Side-chain changes in a nanobody against a Gag protein

The target was the Gag protein of Dreissena polymorpha, with this sequence: MDREVELGYLEVIDKLERRFGYRELPETARVTFSSARQGEEESVDNWAYRVLTLAGKAFRDLPEEYIMQESILRFCMGAKEIEAGEQVINQRPVSIEQAIEKLKWAIHTHWLMYGRPKVSAKGGM

The starting nanobody, numbered sequentially along its chain, was: QVQLAESGGGLVQPGGSLRLSCSASGGLFFLYSMGWYRQAPGKQRELVASIGRVIRSRTNYADSVKGRFTISRDNVEKRVYLEMNNLKPEDTAVYYCNAKNSSGNYWGQGTQVTVSS

This is the structural model for those sequences.
């Protein structure tokens, strides 16, 4: 009974996802995006990749410019190197490529000036 | 700057199938739009299929290949694929992998596909 109903339901859901290309509720995707932060062992490049992927899911029906602007903001705000992220936001990067470059540079410059973080909290560039 | 390498070309009979693969190195793969182009002898290079960047990975196909070819990308392995089904003699060409970003276009060396009895 329940298994046959679930199979029929799952078949309908699968067809809707294929037909409309939608796999996740917008509200869930937007919450995941807005709460995302760079992981302890996550490189800047992998963080940028994850931000863009989440933004694409969260705002799939919005213009690409909007998705990119939100991605730049989240990328900077969620950086594990908090001061570097703030510095990059204040420079108002015009592309995710520029934001990535500026973040890496800010982290690198900070390490040159003040030394690397503690070993237990070792981050990537 | 991204570097591209194609593989999977060859000789196949009409109605057959092939899967082309393109590996990418260098650069940030997820920031490129990817595509497959082809060029037959004496003809201009033409778009076969394209797939957008990670934020908007929409696919686009030439009319002559719709329903027969499928483009896909693997952002983890940094690969782009072209699955070609129901191949016809007119699909015979050198197939090129392409990557585009705001800085330019980048091309592989090409892989030959020949559809012949």
């Amino acid at each position: 009974m329940d298994r046959e109903v679930e199979l029929g339901y799952l078949e309908v859901i699968d067809k809707l996802e294929r037909r409309f290309g939608y796999r996740e509720l917008p509200e869930t995707a937007r919450v995941t995006f807005s709460s995302a932060r760079q992981g302890e062992e996550e490189s800047v490049d992998n963080w940028a990749y994850r931000v863009l992927t989440l933004a694409g899911k969260a705002f799939r029906d919005l213009p690409e410019e909007y998705i990119m602007q939100e991605s730049i903001l989240r990328f900077c705000m969620g950086a594990k190197e908090i001061e570097a992220g703030e510095q990059v936001i204040n420079q108002r990067p015009v592309s995710i490529e520029q934001a990535i470059e500026k973040l890496k540079w800010a982290i690198h410059t900070h390490w040159l000036m003040y030394g690397r973080p503690k070993v237990s909290a070792k981050g990537g560039m | 700057q991204v570097q591209l390498a194609e593989s999977g070309g060859g000789l196949v009979q009409p109605g057959g199938s092939l899967r082309l693969s393109c590996s990418a190195s260098g650069g940030l793969f997820f920031l490129y739009s990817m595509g497959w182009y082809r060029q037959a002898p004496g003809k201009q290079r033409e778009l076969v299929a394209s797939i957008g960047r990670v934020i908007r990975s929409r696919t686009n196909y030439a009319d002559s290949v719709k329903g027969r070819f499928t483009i896909s990308r693997d952002n983890v392995e940094k690969r782009v694929y072209l699955e070609m089904n129901n191949l016809k003699p007119e699909d015979t060409a050198v197939y090129y992998c392409n990557a585009k970003n705001s800085s330019g276009n980048y091309w592989g060396q090409g892989t030959q596909v020949t559809v012949s009895s």

All structures were computed, and every statement about binding is a prediction drawn from a modelled interface, not a measurement.

The first variant combined Leu28His in the nanobody's CDR1 with Ile55Val in CDR2, and the predicted effect on binding was detrimental. Leu28 had rested against the target's Asp45, whereas histidine lay against Ile100. Valine kept isoleucine's target partners, Leu52, Glu64, Ile67 and Met68, but the binder's neighboring Val54 lost touch with Thr53. The shorter side chain may have filled this site less well, though either change could have been responsible. The starting design remained the running best.

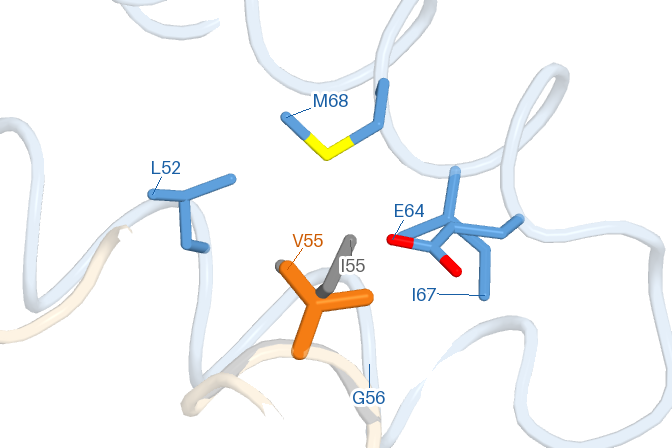
Ile55Val beside the target's Leu52, Glu64, Ile67 and Met68, with the old side chain gray, the new one orange and target residues blue. Each close-up shows one of several predicted models, with close polar atoms joined by dashes; the text follows the consensus of the predictions, so the two can differ.

With Leu28Phe and, in CDR3, Asn101Lys, the next variant's predicted engagement with the target intensified. Phenylalanine kept the contact with Asp45 and extended to the target's Glu97 and Ile100. Asn101 had lacked a steady partner, while the longer, positively charged lysine formed a salt bridge with Glu97. Either the broader packing or the charge pairing could explain the gain. Both changes were carried forward in the new running best.

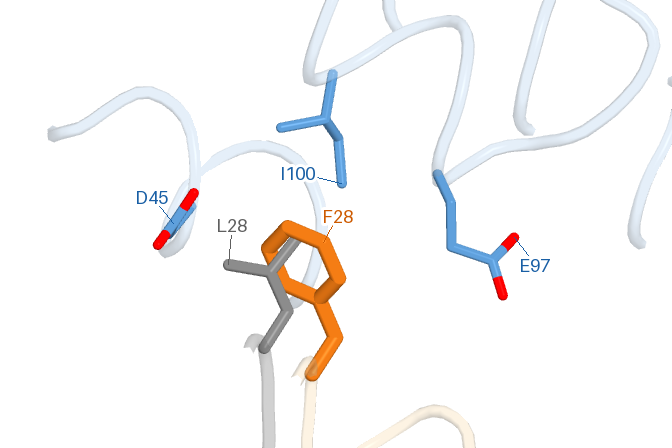
Leu28Phe with the target's Asp45, Glu97 and Ile100.

Together, Leu31Ile in CDR1 and Ile55Phe seemed to hurt predicted binding badly. Leu31 had touched the target's Ile96 and Glu97, but isoleucine, which branches closer to the backbone, retained only Glu97. Phe55 met the same residues as Ile55, yet the binder's Val54 again parted from Thr53. A lost hydrophobic contact and an awkwardly bulky ring were both plausible causes.

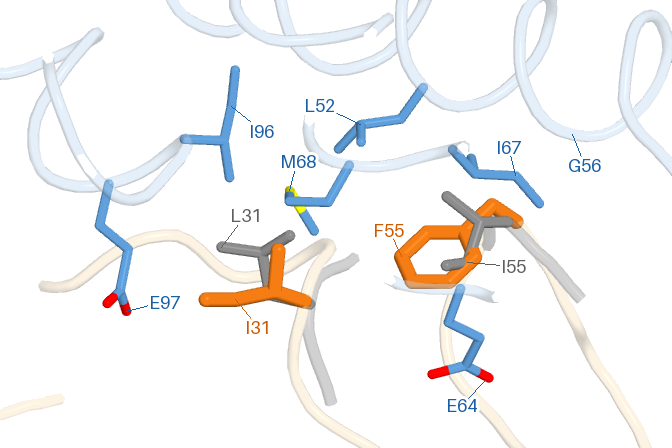
Leu31Ile and Ile55Phe among the target's Leu52, Glu64, Ile67, Met68, Ile96 and Glu97.

Modelled engagement of the target by the Leu31Gln variant waned. Glutamine hydrogen-bonded to Glu97 but gave up Ile96, and the nanobody shifted on the target. The binder's Phe30 picked up Ile96, Glu97 and Ile100, while its Val54 left Tyr49 and its Lys101 lost the salt bridge. This single change suggested that leucine's nonpolar contact helped hold the nanobody in position, and that a hydrogen bond was a poor substitute.

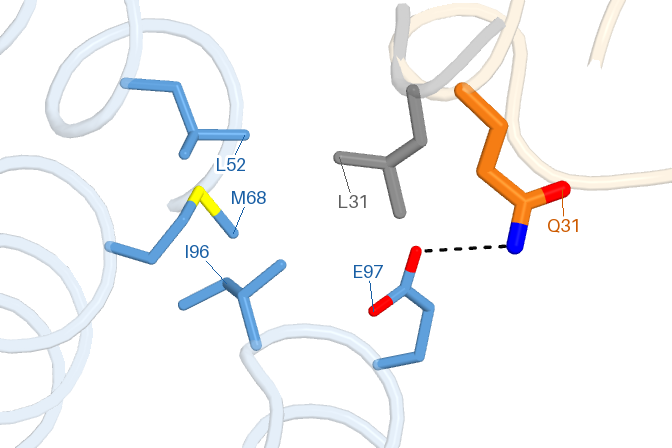
Leu31Gln with the target's Leu52, Met68, Ile96 and Glu97.

The predicted effect of Phe30Ile with Leu31Phe was strongly detrimental. In the running best, the Phe30 ring lay on the target's Ala48, Tyr49 and Leu52, all in a helix, while Leu31 covered Ile96 and Glu97. The variant could not be placed reliably on the target, so there were no new contacts to interpret. Both positions had stayed hydrophobic, which suggested that shape also mattered in this part of CDR1.

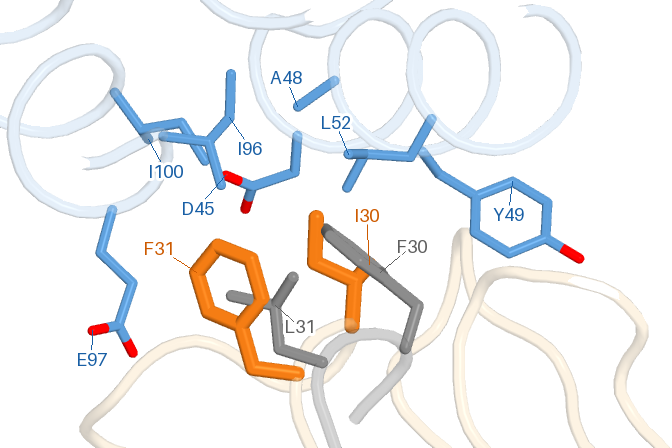
Phe30Ile and Leu31Phe near the target's Ala48, Tyr49, Leu52, Ile96 and Glu97.

For the variant carrying Leu31Arg and, in CDR2, Arg53Tyr, expected engagement faded sharply. Arg31 formed a salt bridge with the target's Glu97 and reached Met68, but abandoned Ile96. At position 53, tyrosine still touched Met68, while arginine's salt bridge to Glu64 gave way to a hydrogen bond. The new charge pair apparently could not make up for what was lost, although the two changes could not be weighed separately.

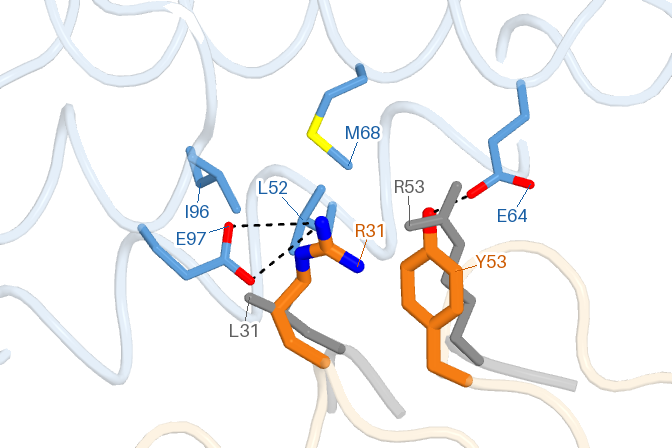
Leu31Arg and Arg53Tyr with the target's Glu64, Met68, Ile96 and Glu97.

The CDR2 changes Arg53Lys and Arg56Tyr appeared to do great harm to predicted binding. Lysine preserved the salt bridge to the target's Glu64 but no longer lay against Met68. Arg56 had touched Glu64 and hydrogen-bonded to the backbone of Arg60 and Leu62 in a target loop. Tyrosine bonded to the backbone of Leu62 and Glu64 and touched Ile67, letting go of Arg60. Arginine's long reach and multiple hydrogen-bond donors may have suited this loop better, but the lysine could also have contributed.

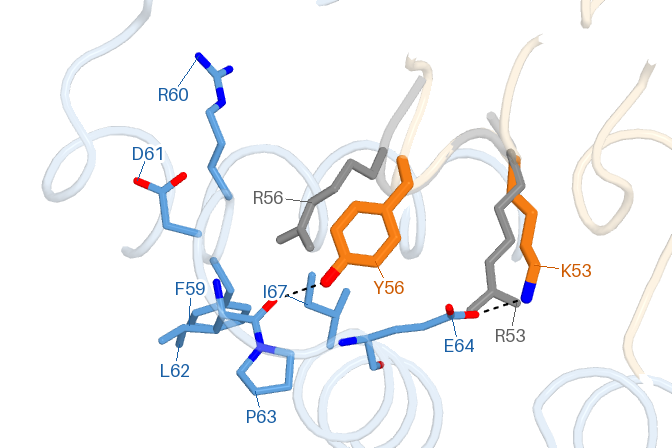
Arg53Lys and Arg56Tyr beside the target's Arg60, Leu62, Glu64 and Ile67.

Predicted engagement by the variant with Leu31Trp and Arg56Thr fell steeply. No dependable binding arrangement emerged. Tryptophan may have been too large for leucine's place against the target's Ile96 and Glu97, and threonine was probably too short to reach the loop backbone that Arg56 had held.

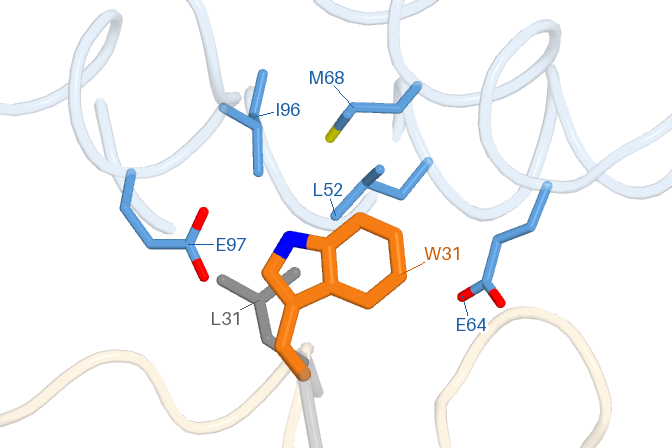
Leu31Trp near the target's Leu52, Met68, Ile96 and Glu97.

The effect of Ile55Leu on computed binding was severely unfavorable. Ile55 had nestled among the target's Leu52, Glu64, Ile67 and Met68, whereas the leucine variant found no convincing position on the target. These two amino acids are isomers that differ only in where they branch. The site therefore seemed to depend on isoleucine's particular shape, a reading consistent with the poorer variants containing Val55 and Phe55.

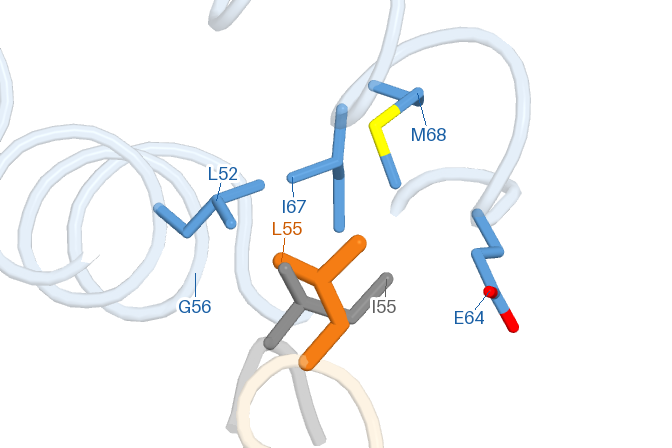
Ile55Leu among the target's Leu52, Glu64, Ile67 and Met68.

The Arg53Ile variant's engagement with the target likely weakened, according to the prediction. Arginine had paired its charge with the target's Glu64 and leaned on Met68, while the shorter, uncharged isoleucine made no lasting contact. Because this change was made alone, it gave direct support to the value of arginine here, probably for both its charge and its length.

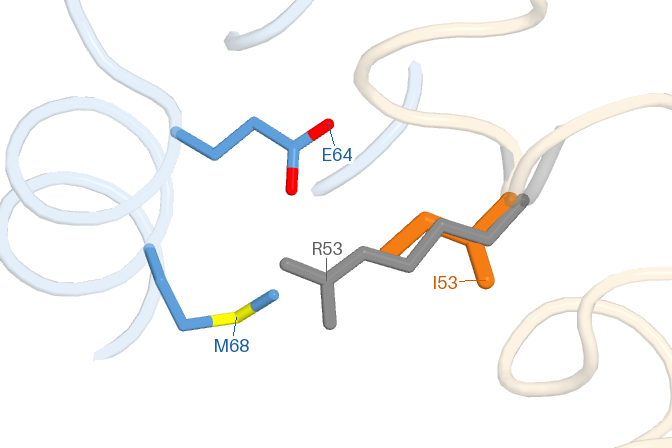
Arg53Ile with the target's Glu64 and Met68.

Combining Phe30Asp with Arg53Gln seemed to hurt a great deal in the prediction. The placement of this variant was too uncertain to yield contacts. Aspartate put a small charged group where a ring had covered the target's Ala48, Tyr49 and Leu52, and glutamine removed the charge that had paired with Glu64. Either was a chemically reasonable explanation.

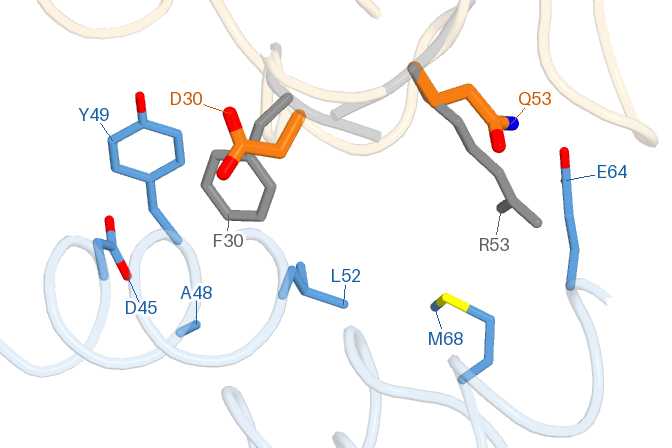
Phe30Asp and Arg53Gln laid onto the earlier design's pose, near the target's Ala48, Tyr49, Leu52, Glu64 and Met68.

Modelled engagement by the variant with Val54Trp and Ile55Asn dropped markedly. Val54 had sat against the target's Tyr49, Leu52 and Thr53, and Ile55 had covered the adjoining, largely nonpolar patch. No trustworthy complex was obtained with the replacements. Tryptophan may have crowded the helix, and asparagine's polar amide was probably a poor partner for Leu52, Ile67 and Met68.

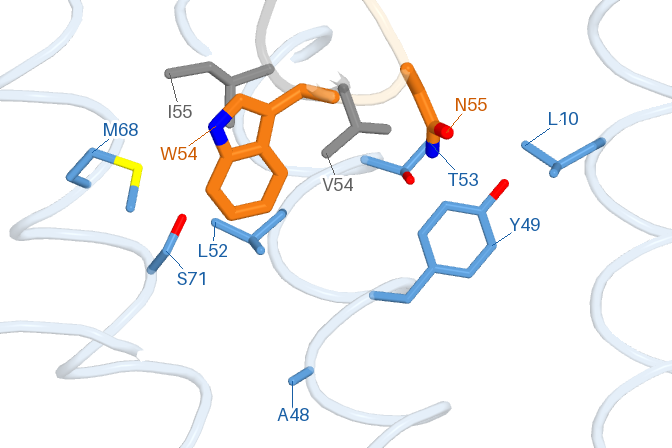
Val54Trp and Ile55Asn laid onto the earlier design's pose, near the target's Tyr49, Leu52, Thr53 and Met68.

The predicted effect of Ser57Pro in CDR2 with Asn105Ser in CDR3 was favorable. Neither position touched the target consistently before or after, so the contacts did not explain the result. Proline restricts the backbone and might have steadied the loop carrying binder residues 53 to 56, but this was conjecture, and the serine could equally have mattered. Both changes joined the running best.

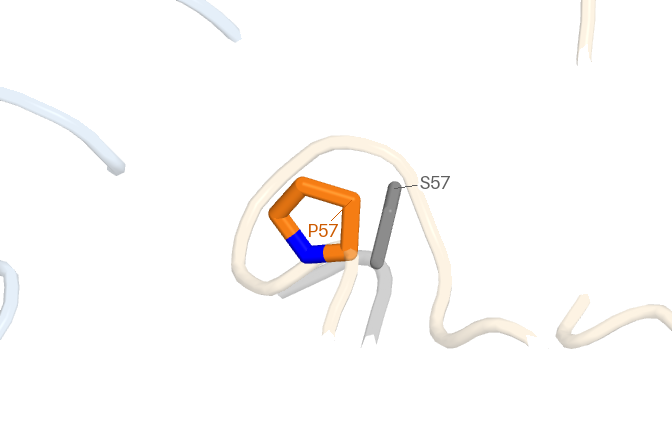
Ser57Pro, with no target residue close enough to be drawn.

With Phe28Ile and Lys101Arg, the variant's expected engagement faded. Phe28 had spanned the target's Asp45 and Ile100, whereas isoleucine only grazed Ile100. Arginine maintained the salt bridge to Glu97 and also packed against that residue. Since the charge pair survived, losing the ring was the likelier cause, though neither change was tested alone.

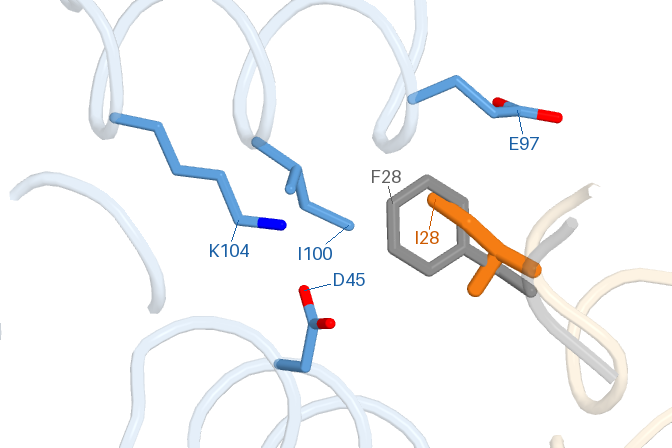
Phe28Ile with the target's Asp45, Glu97, Ile100 and Lys104.

The Phe30Trp change seemed to help predicted binding. In the running best, Phe30 touched the target's Tyr49 and Leu52 but no longer Ala48. Tryptophan kept those contacts and recovered Ala48, so its larger ring system probably covered this helical surface more fully. That reading also fitted the poor showing of the variants with the smaller Ile30 and Asp30. The change was kept.

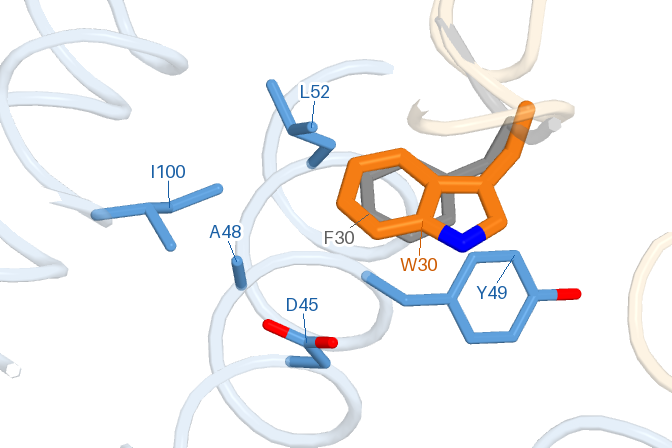
Phe30Trp beside the target's Ala48, Tyr49 and Leu52.

The best design overall thus carried Leu28Phe, Phe30Trp, Ser57Pro, Asn101Lys and Asn105Ser. It was predicted to bind far better than the starting nanobody, with a confidently modelled interface, and its sequence was: QVQLAESGGGLVQPGGSLRLSCSASGGFFWLYSMGWYRQAPGKQRELVASIGRVIRPRTNYADSVKGRFTISRDNVEKRVYLEMNNLKPEDTAVYYCNAKKSSGSYWGQGTQVTVSS

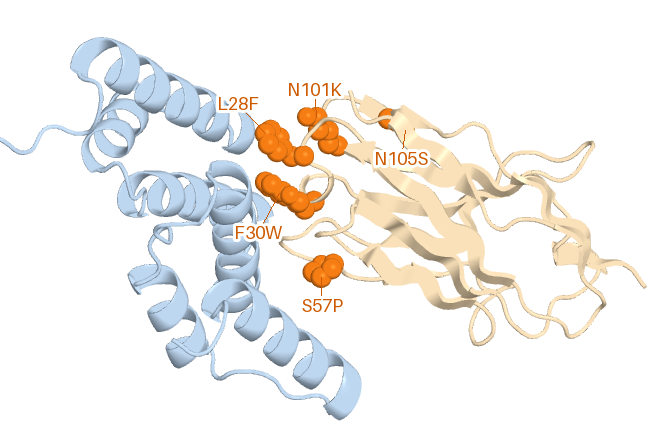
The whole final complex, with the target pale blue, the binder pale orange and the side chains that differ from the start as orange spheres.

For this target, the predictions favored an interface built on closely fitted hydrophobic side chains. Aromatic rings suited two CDR1 positions: phenylalanine at 28 across the target's Asp45 and Ile100, and tryptophan at 30 over Ala48, Tyr49 and Leu52. Aliphatic residues suited the others, with Leu31 against Ile96 and Glu97, Val54 against Tyr49, Leu52 and Thr53, and Ile55 among Leu52, Glu64, Ile67 and Met68. The binder's framework residue Asn75 also rested on Tyr49 but was never varied.

Around this packing, the predictions favored long, positively charged binder side chains: Arg53 for the target's Glu64, Lys101 for Glu97, and Arg56 for the loop backbone at Arg60 and Leu62. Pro57 and Ser105 were favored as a pair, for reasons that remained unclear. Single changes argued most directly against trading Leu31 for a polar residue, removing the charge and reach of Arg53, or altering even the branching of Ile55. Paired changes argued more tentatively against smaller residues at 28 and 30, bulky rings at 31 and 54, and replacing Arg56.